A phenylalanine stands out among the leucines, isoleucine and methionine of a helix near the N-terminus of an ANR family transcriptional regulator from Sodalis. This largely hydrophobic surface was the target for a series of nanobody variants. All structures and binding effects described here were computed, not measured.

Target sequence: MKNMKYFIEALLAKTLERNREFAEAAVQWGKAAKQAKSPHNMGWALTRKDYCKSCLRNGWMQRN

Starting nanobody: QVQLVESGGGLVQAGGSLRLSCAASGRTDGILVMGWYRQAPGKQRELVAAIFSGGTTAYGDFVKGRFTISRGNAKNTVYLQMNSLSVEDTAVYYCAARRAILRRSPSQKAAVYTYWGQGTQVTVSS

This is the structural model for those sequences.
């Protein structure tokens, strides 16, 4: 992909989300959104950020 | 802590090649990305190349196929092969690592840390 900065932040966010680290994943998806140049990538990152925040509000906790 | 040690910089003629090495030591579990940044005088530090723990690579647009990032036999060493060098490539090259720390107890928070080497000078003469 041409947008290397977005790619790096998005992969970090994805890794944290897969490990159910939703608080930090939301932070990293926000960082990815800030690096996005296309509406598609920005929209995806913000959608994942909101998903992670929803998981926190609903009590879907990070691993112990 | 993660310690990054770069090597391989130096003076080279335009059109020449150099190979940079970076070895990570210390608490290297959780390193997800290693890569190279560069900074020339009066310019912003810019991303040159990155390699992820799964083997995916990415390059800055200015690389144009001239540089290759790779991982050594030990997972914690990365290389940057730089070919067809020009004066515009003159910069300090920094190794960087992105490490994710996952929560191990309810009182801990996950975090992503960035670690930097001290840098190695690459100078390309015409």
């Amino acid at each position: 992909m041409k947008n290397m900065k977005y790619f790096i932040e998005a992969l970090l966010a994805k890794t944290l989300e897969r490990n159910r680290e939703f608080a930090e994943a939301a932070v990293q998806w926000g960082k990815a959104a800030k690096q996005a140049k296309s509406p598609h990538n920005m929209g995806w990152a913000l959608t994942r950020k909101d998903y992670c925040k929803s998981c926190l509000r609903n009590g879907w906790m990070q691993r112990n | 802590q993660v310690q990054l040690v770069e090597s391989g910089g130096g003076l080279v003629q335009a059109g020449g090649s150099l190979r940079l090495s970076c070895a990570a030591s210390g608490r290297t579990d959780g390193i997800l990305v290693m890569g190279w940044y560069r900074q020339a005088p009066g310019k912003q530090r810019e991303l040159v190349a990155a390699i992820f723990s799964g083997g995916t690579t990415a390059y800055g647009d200015f690389v144009k196929g001239r540089f290759t990032i790779s991982r050594g036999n030990a997972k914690n060493t990365v290389y940057l092969q730089m070919n067809s060098l020009s004066v515009e490539d003159t910069a300090v090259y920094y190794c960087a690592a992105r490490r994710a720390i996952l929560r191990r107890s309810p009182s801990q928070k996950a975090a992503v840390y960035t670690y930097w080497g001290q840098g190695t000078q690459v100078t390309v003469s015409s």

Residues are numbered sequentially along each chain, not by an antibody scheme. Each design was made from, and compared with, the best one so far, called the incumbent.

## Design 1

Phe52→Leu changed a CDR2 ring that lay against target Phe7, Ile8 and Leu11, and Val112→Asn a CDR3 residue touching target Leu12 and Gln28. The sequence containing both was predicted to bind more loosely and was dropped. It could not be placed reliably on the target. Lost hydrophobic surface may explain the result, but neither replacement was tested alone.

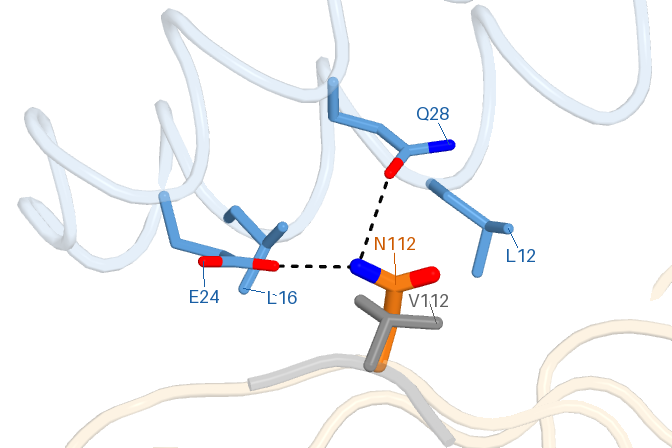
Val112→Asn, with the old side chain gray, the new one orange, and target Leu12, Leu16, Glu24 and Gln28 blue. The close-ups each come from a single predicted structure, whose polar contacts are dashed; a bond that most other predictions lack is treated as absent in the text.

## Design 2

Thr56→Val and Ala58→Val altered residues resting on target Phe7 and Met4, respectively. Arg103→Tyr replaced a hydrogen-bonding partner of target Glu21 and Gln62. For this trio, predicted binding got worse, and the incumbent stayed. No dependable model of the complex emerged, so loss of the arginine's polar contacts is only a possible cause.

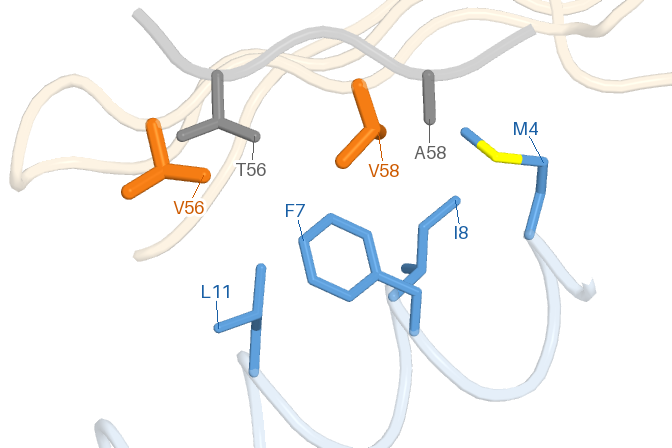
Ala58→Val and Thr56→Val beside target Met4, Phe7, Ile8 and Leu11.

## Design 3

Ala58→Arg and Tyr59→Phe came with Ala100→Val in CDR3. Ala58 had rested on target Met4, Tyr59 had grazed it, and Ala100 had lacked a consistent partner. After these replacements, the binder was predicted to hold on far more tightly, and it became the incumbent.

Arg58 and Phe59 kept their predecessors' contacts, while Val100 reached target Leu12 and Leu16. Valine's extra methyl groups plausibly buried more of these leucines, although the gain belongs to all three replacements together.

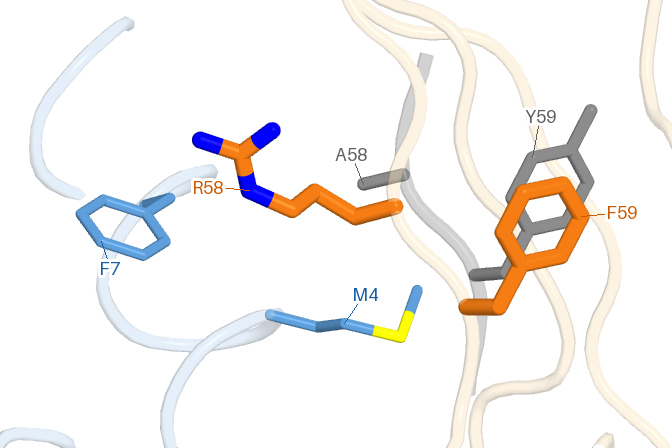
Ala58→Arg and Tyr59→Phe near target Met4 and Phe7.

## Design 4

Phe52→Asn, Arg58→Ala and Leu102→Gln changed, respectively, the partners of the target's Phe7 patch, Met4 and Asn19. This variant probably bound far worse, according to the prediction, and was discarded. Its placement was uncertain, but a small polar asparagine would be expected to cover a hydrophobic patch poorly.

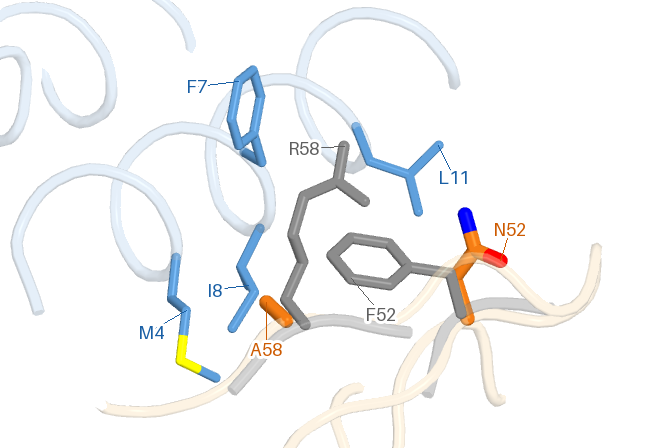
Phe52→Asn and Arg58→Ala, laid onto the earlier pose, with target Met4, Phe7, Ile8 and Leu11.

## Design 5

Ala50→Arg enlarged a residue that skimmed target Met4 and Ile8, and Ala110→Val one that sat against target Glu21 and Glu24. The takeaway was that predicted binding deteriorated sharply, so neither was kept. No trustworthy structure resulted. Crowding is a reasonable guess, particularly with a long, charged arginine beside hydrophobic residues.

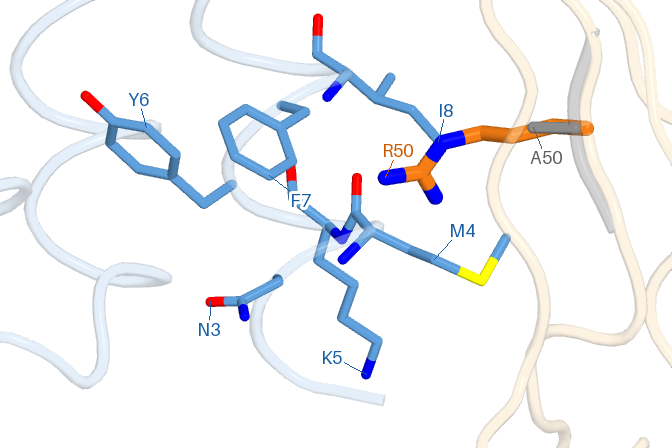
Ala50→Arg, laid onto the earlier pose, beside target Asn3 through Ile8.

## Design 6

Phe59→Tyr restored a hydroxyl at the fringe of target Met4, and Tyr113→Lys changed a CDR3 residue with no lasting target contact. The sequence containing them bound more tightly in the computation and became the incumbent. Tyr59 still only brushed target Met4, and Lys113 found no steady partner, so the contacts did not explain the gain.

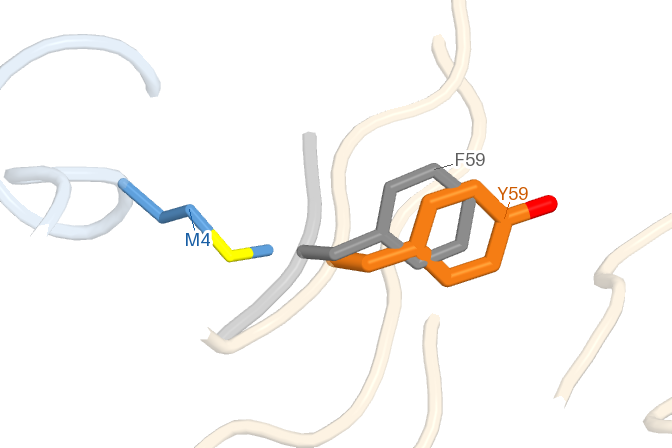
Phe59→Tyr near target Met4.

## Design 7

Pro106→Arg replaced a proline that grazed target Asn64, and Val112→Ile enlarged a side chain lying on target Gln28. With this pair, modelled binding got worse, and the incumbent stood. Arg106 had no stable partner, while Ile112 added target Leu12 and Leu16 to its contacts. Extra contact is no guarantee of a better fit: the added bulk or the lost proline may have disturbed CDR3.

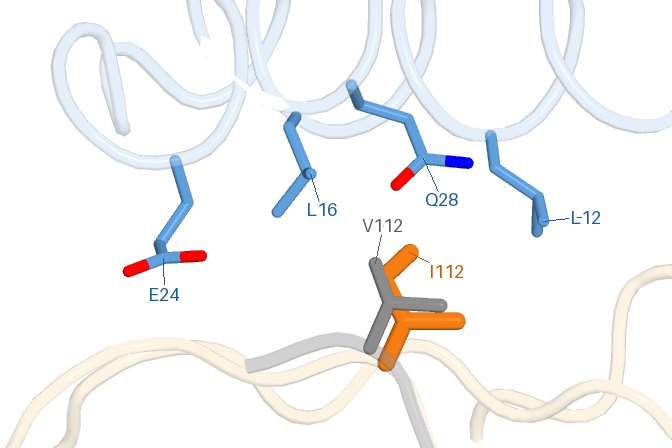
Val112→Ile among target Leu12, Leu16, Glu24 and Gln28.

## Design 8

Leu32→Phe altered the CDR1 contact with target Leu12 and Thr15. Arg103→Thr replaced a residue joined to target Glu21 by a salt bridge and a backbone hydrogen bond. Afterwards, the binder was predicted to hold on far more loosely than the incumbent and was set aside. Its binding geometry remained unresolved. Threonine cannot form the salt bridge, and the ring may have been too bulky.

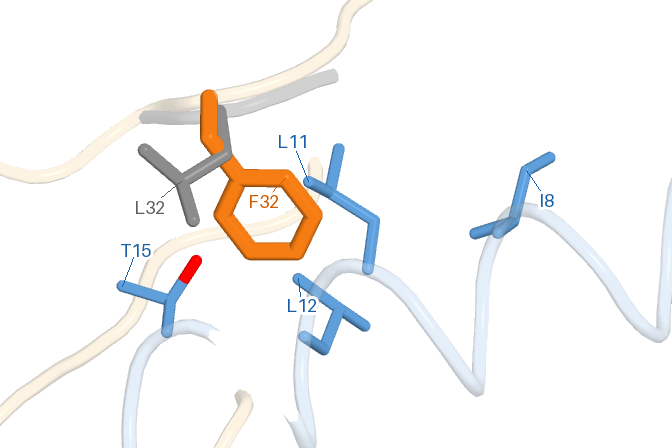
Leu32→Phe, laid onto the earlier pose, with target Ile8, Leu11, Leu12 and Thr15.

## Design 9

Pro106→Thr and Ala111→Lys changed residues in glancing contact with target Asn64 and Glu24, respectively. The variant probably bound about equally, as modelled, and was not adopted. Neither new side chain engaged the target steadily, though binder Leu102 gained contact with target Glu21. Both edited positions appeared peripheral.

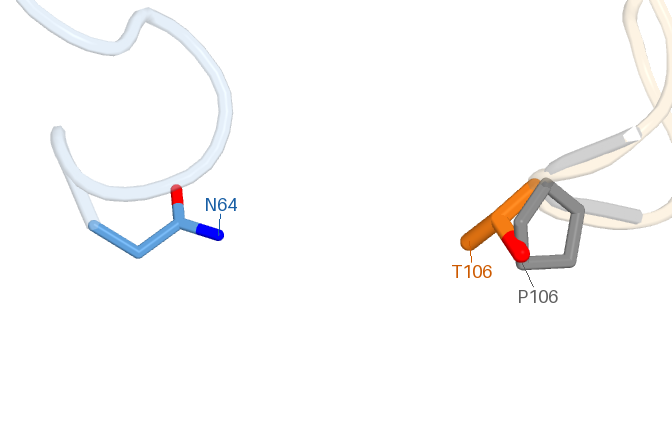
Pro106→Thr near target Asn64.

## Design 10

Arg58→Gly removed a side chain lying on target Met4, and Tyr59→Lys replaced one that only skimmed it. Here predicted binding improved, and both were carried forward.

The new residues made only faint contact with target Met1 and Met4. Nearby, however, binder Leu47, Ala50 and Phe52 gained contacts with target Lys5, Met4 and Met1, respectively. The pair may have let the target's N-terminus settle closer.

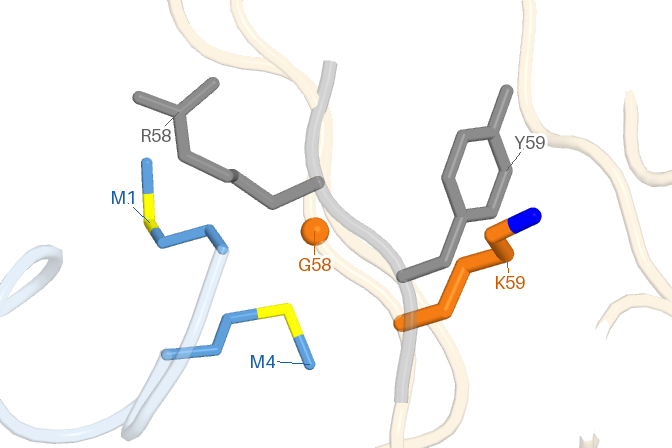
Arg58→Gly and Tyr59→Lys beside target Met1 and Met4.

## Design 11

Val33→Trp enlarged a CDR1 residue touching target Ile8, while Lys109→His changed one with no regular partner. The sequence containing them was predicted to bind far more loosely and was rejected. Trp33 still met target Ile8, and binder Val112 gained target Leu12, but binder Arg98 and Val100 lost target Ile8 and Leu12, respectively. The large indole may have shifted the helix against CDR3.

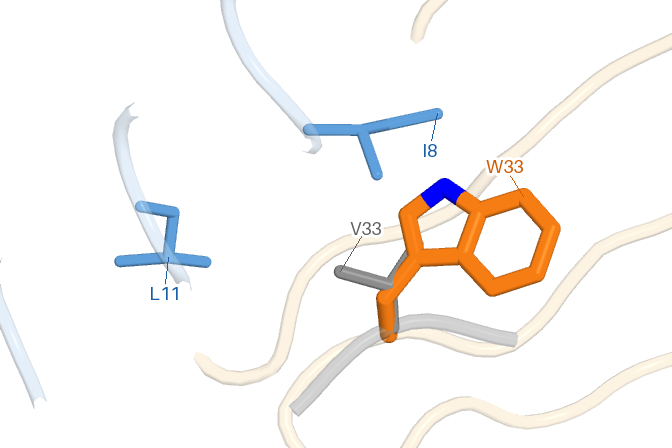
Val33→Trp beside target Ile8 and Leu11.

## Design 12

Val100→Met lengthened the residue on target Leu12 and Leu16, and Leu102→Tyr replaced the one on target Asn19. For this pair, computed binding got much worse, leaving the incumbent in place.

Met100 touched target Thr15 and Leu16 but not Leu12, while Tyr102 stayed on target Asn19. Binder Arg103 lost its backbone hydrogen bond to target Glu21, and binder Thr56 and Arg98 parted from target Met1 and Ile8. The larger side chains probably displaced the loop.

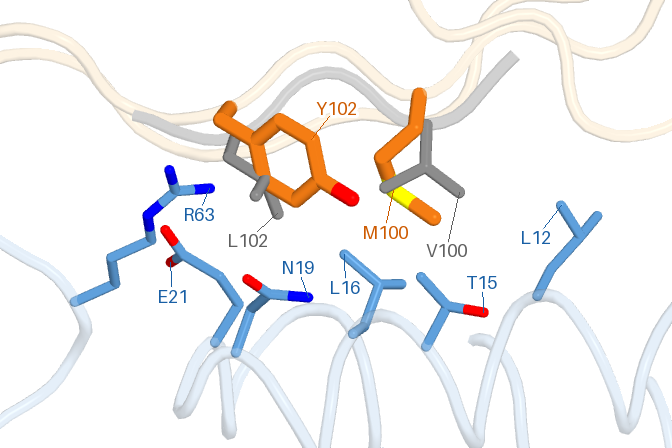
Val100→Met and Leu102→Tyr with target Leu12, Thr15, Leu16, Asn19 and Glu21.

## Design 13

Gly58→Ala added a methyl where glycine brushed target Met1 and Met4, and Ala111→Ser a hydroxyl at the edge of target Glu24. After both, the binder was expected to hold on about as tightly as the incumbent, which stayed. Ser111 remained marginal. Ala58 pressed against both methionines, but binder Leu47, Ala50 and Thr56 lost contacts nearby, suggesting an even trade.

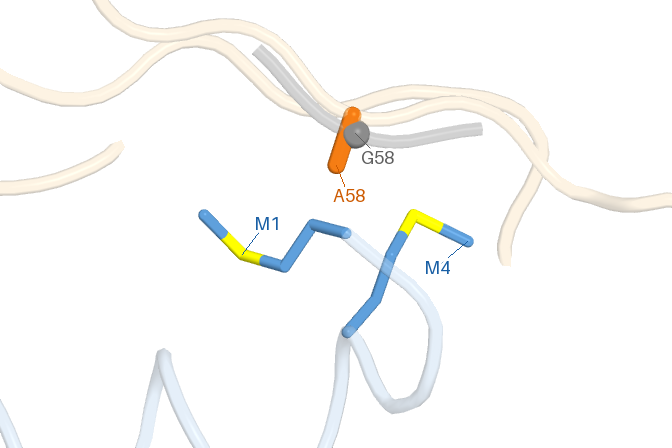
Gly58→Ala beside target Met1 and Met4.

## Design 14

Phe52→Leu trimmed the residue covering target Met1, Phe7, Ile8 and Leu11, and Lys59→Tyr changed one grazing target Met1 and Met4. By prediction, this variant probably bound about equally, and the incumbent remained.

Leu52 lay on target Met4 and Leu11, Tyr59 skimmed target Met1, and binder Arg98 lost target Ile8. Leucine apparently supplied enough hydrophobic surface. That casts suspicion on Val112→Asn in design 1, although the backgrounds differed.

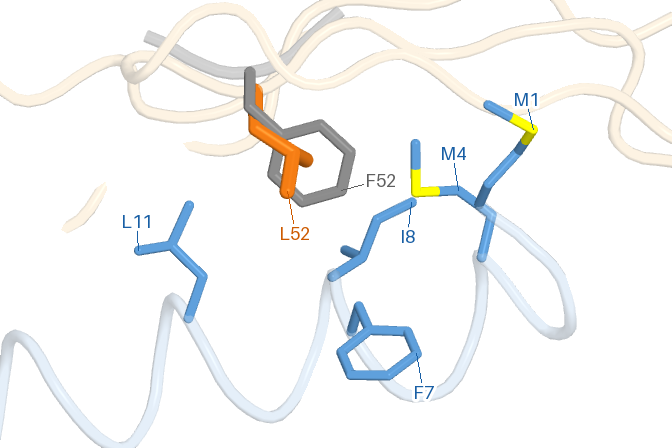
Phe52→Leu among target Met1, Met4, Phe7, Ile8 and Leu11.

## Design 15

Leu32→Trp enlarged the residue against target Leu11, Leu12 and Thr15, Leu102→Ser shortened the one on target Asn19, and Pro106→Glu changed one now lacking steady contact. The upshot was a steep fall in predicted binding, and none was retained. With no reliable arrangement to inspect, crowding at position 32 and lost packing at 102 both remain plausible.

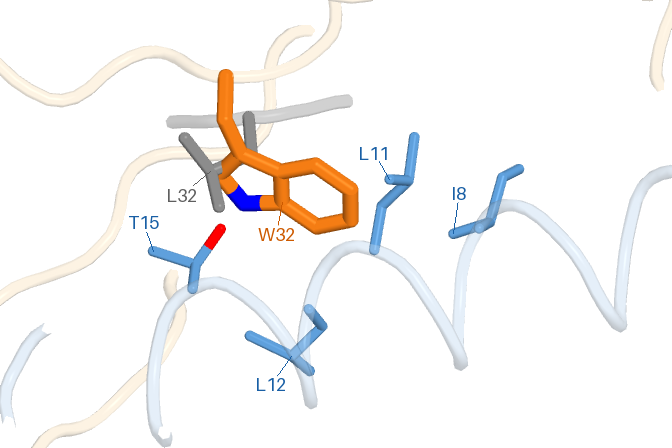
Leu32→Trp with target Ile8, Leu11, Leu12 and Thr15.

## Design 16

Leu32→Val shortened that same partner of target Leu11, Leu12 and Thr15, while Thr57→Ser changed a residue just reaching target Met1. The sequence containing them bound with unchanged predicted tightness and did not displace the incumbent.

Val32 kept both target leucines but lost Thr15, and Ser57 stayed marginal. Binder Val100 exchanged target Leu12 for Thr15, binder Arg103 gained a hydrogen bond to target Gln62, and binder Arg98 lost target Ile8. These shifts may have cancelled out.

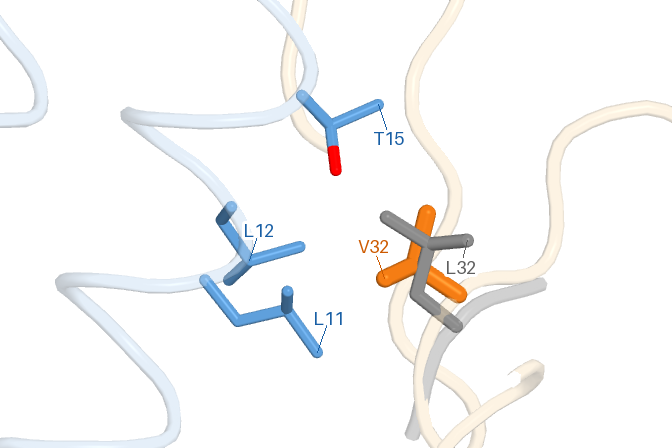
Leu32→Val beside target Leu11, Leu12 and Thr15.

## What the predictions favored

Design 10 was the best overall, with far better predicted binding than the start and a confidently modelled interface. Its net replacements were Ala58→Gly, Tyr59→Lys, Ala100→Val and Tyr113→Lys.

Final nanobody: QVQLVESGGGLVQAGGSLRLSCAASGRTDGILVMGWYRQAPGKQRELVAAIFSGGTTGKGDFVKGRFTISRGNAKNTVYLQMNSLSVEDTAVYYCAARRVILRRSPSQKAAVKTYWGQGTQVTVSS

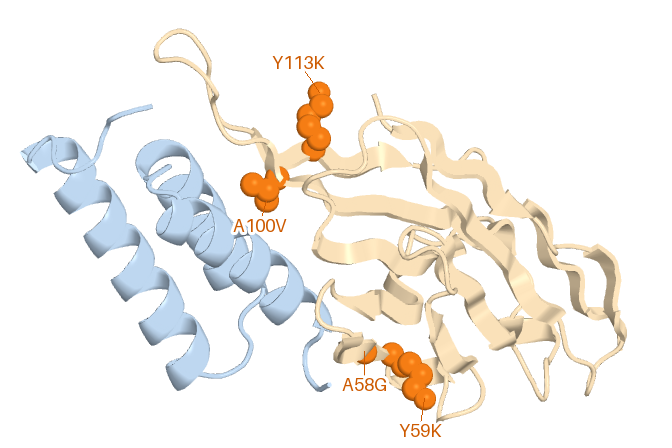
The final complex, with the target pale blue, the binder pale orange, and side chains that differ from the start as orange spheres.

The predictions favored moderately sized hydrophobic side chains along the target helix from Ile8 to Leu16: leucine or valine at binder position 32, and valine at 33 and 100. Toward the target's N-terminus, they favored phenylalanine or leucine at 52, supported by binder Leu47, Ala50 and Thr56, with glycine or alanine at 58. Binder Arg98 and Arg103 supplied salt bridges to target Glu9 and Glu21, while binder Leu102 and Ala110 rested on target Asn19 and Glu21.

The replacements to avoid, all judged in combinations, were extra bulk at binder positions 32, 33, 50, 100, 102 or 110, polar residues at 52, 102 or 112, and loss of Arg103.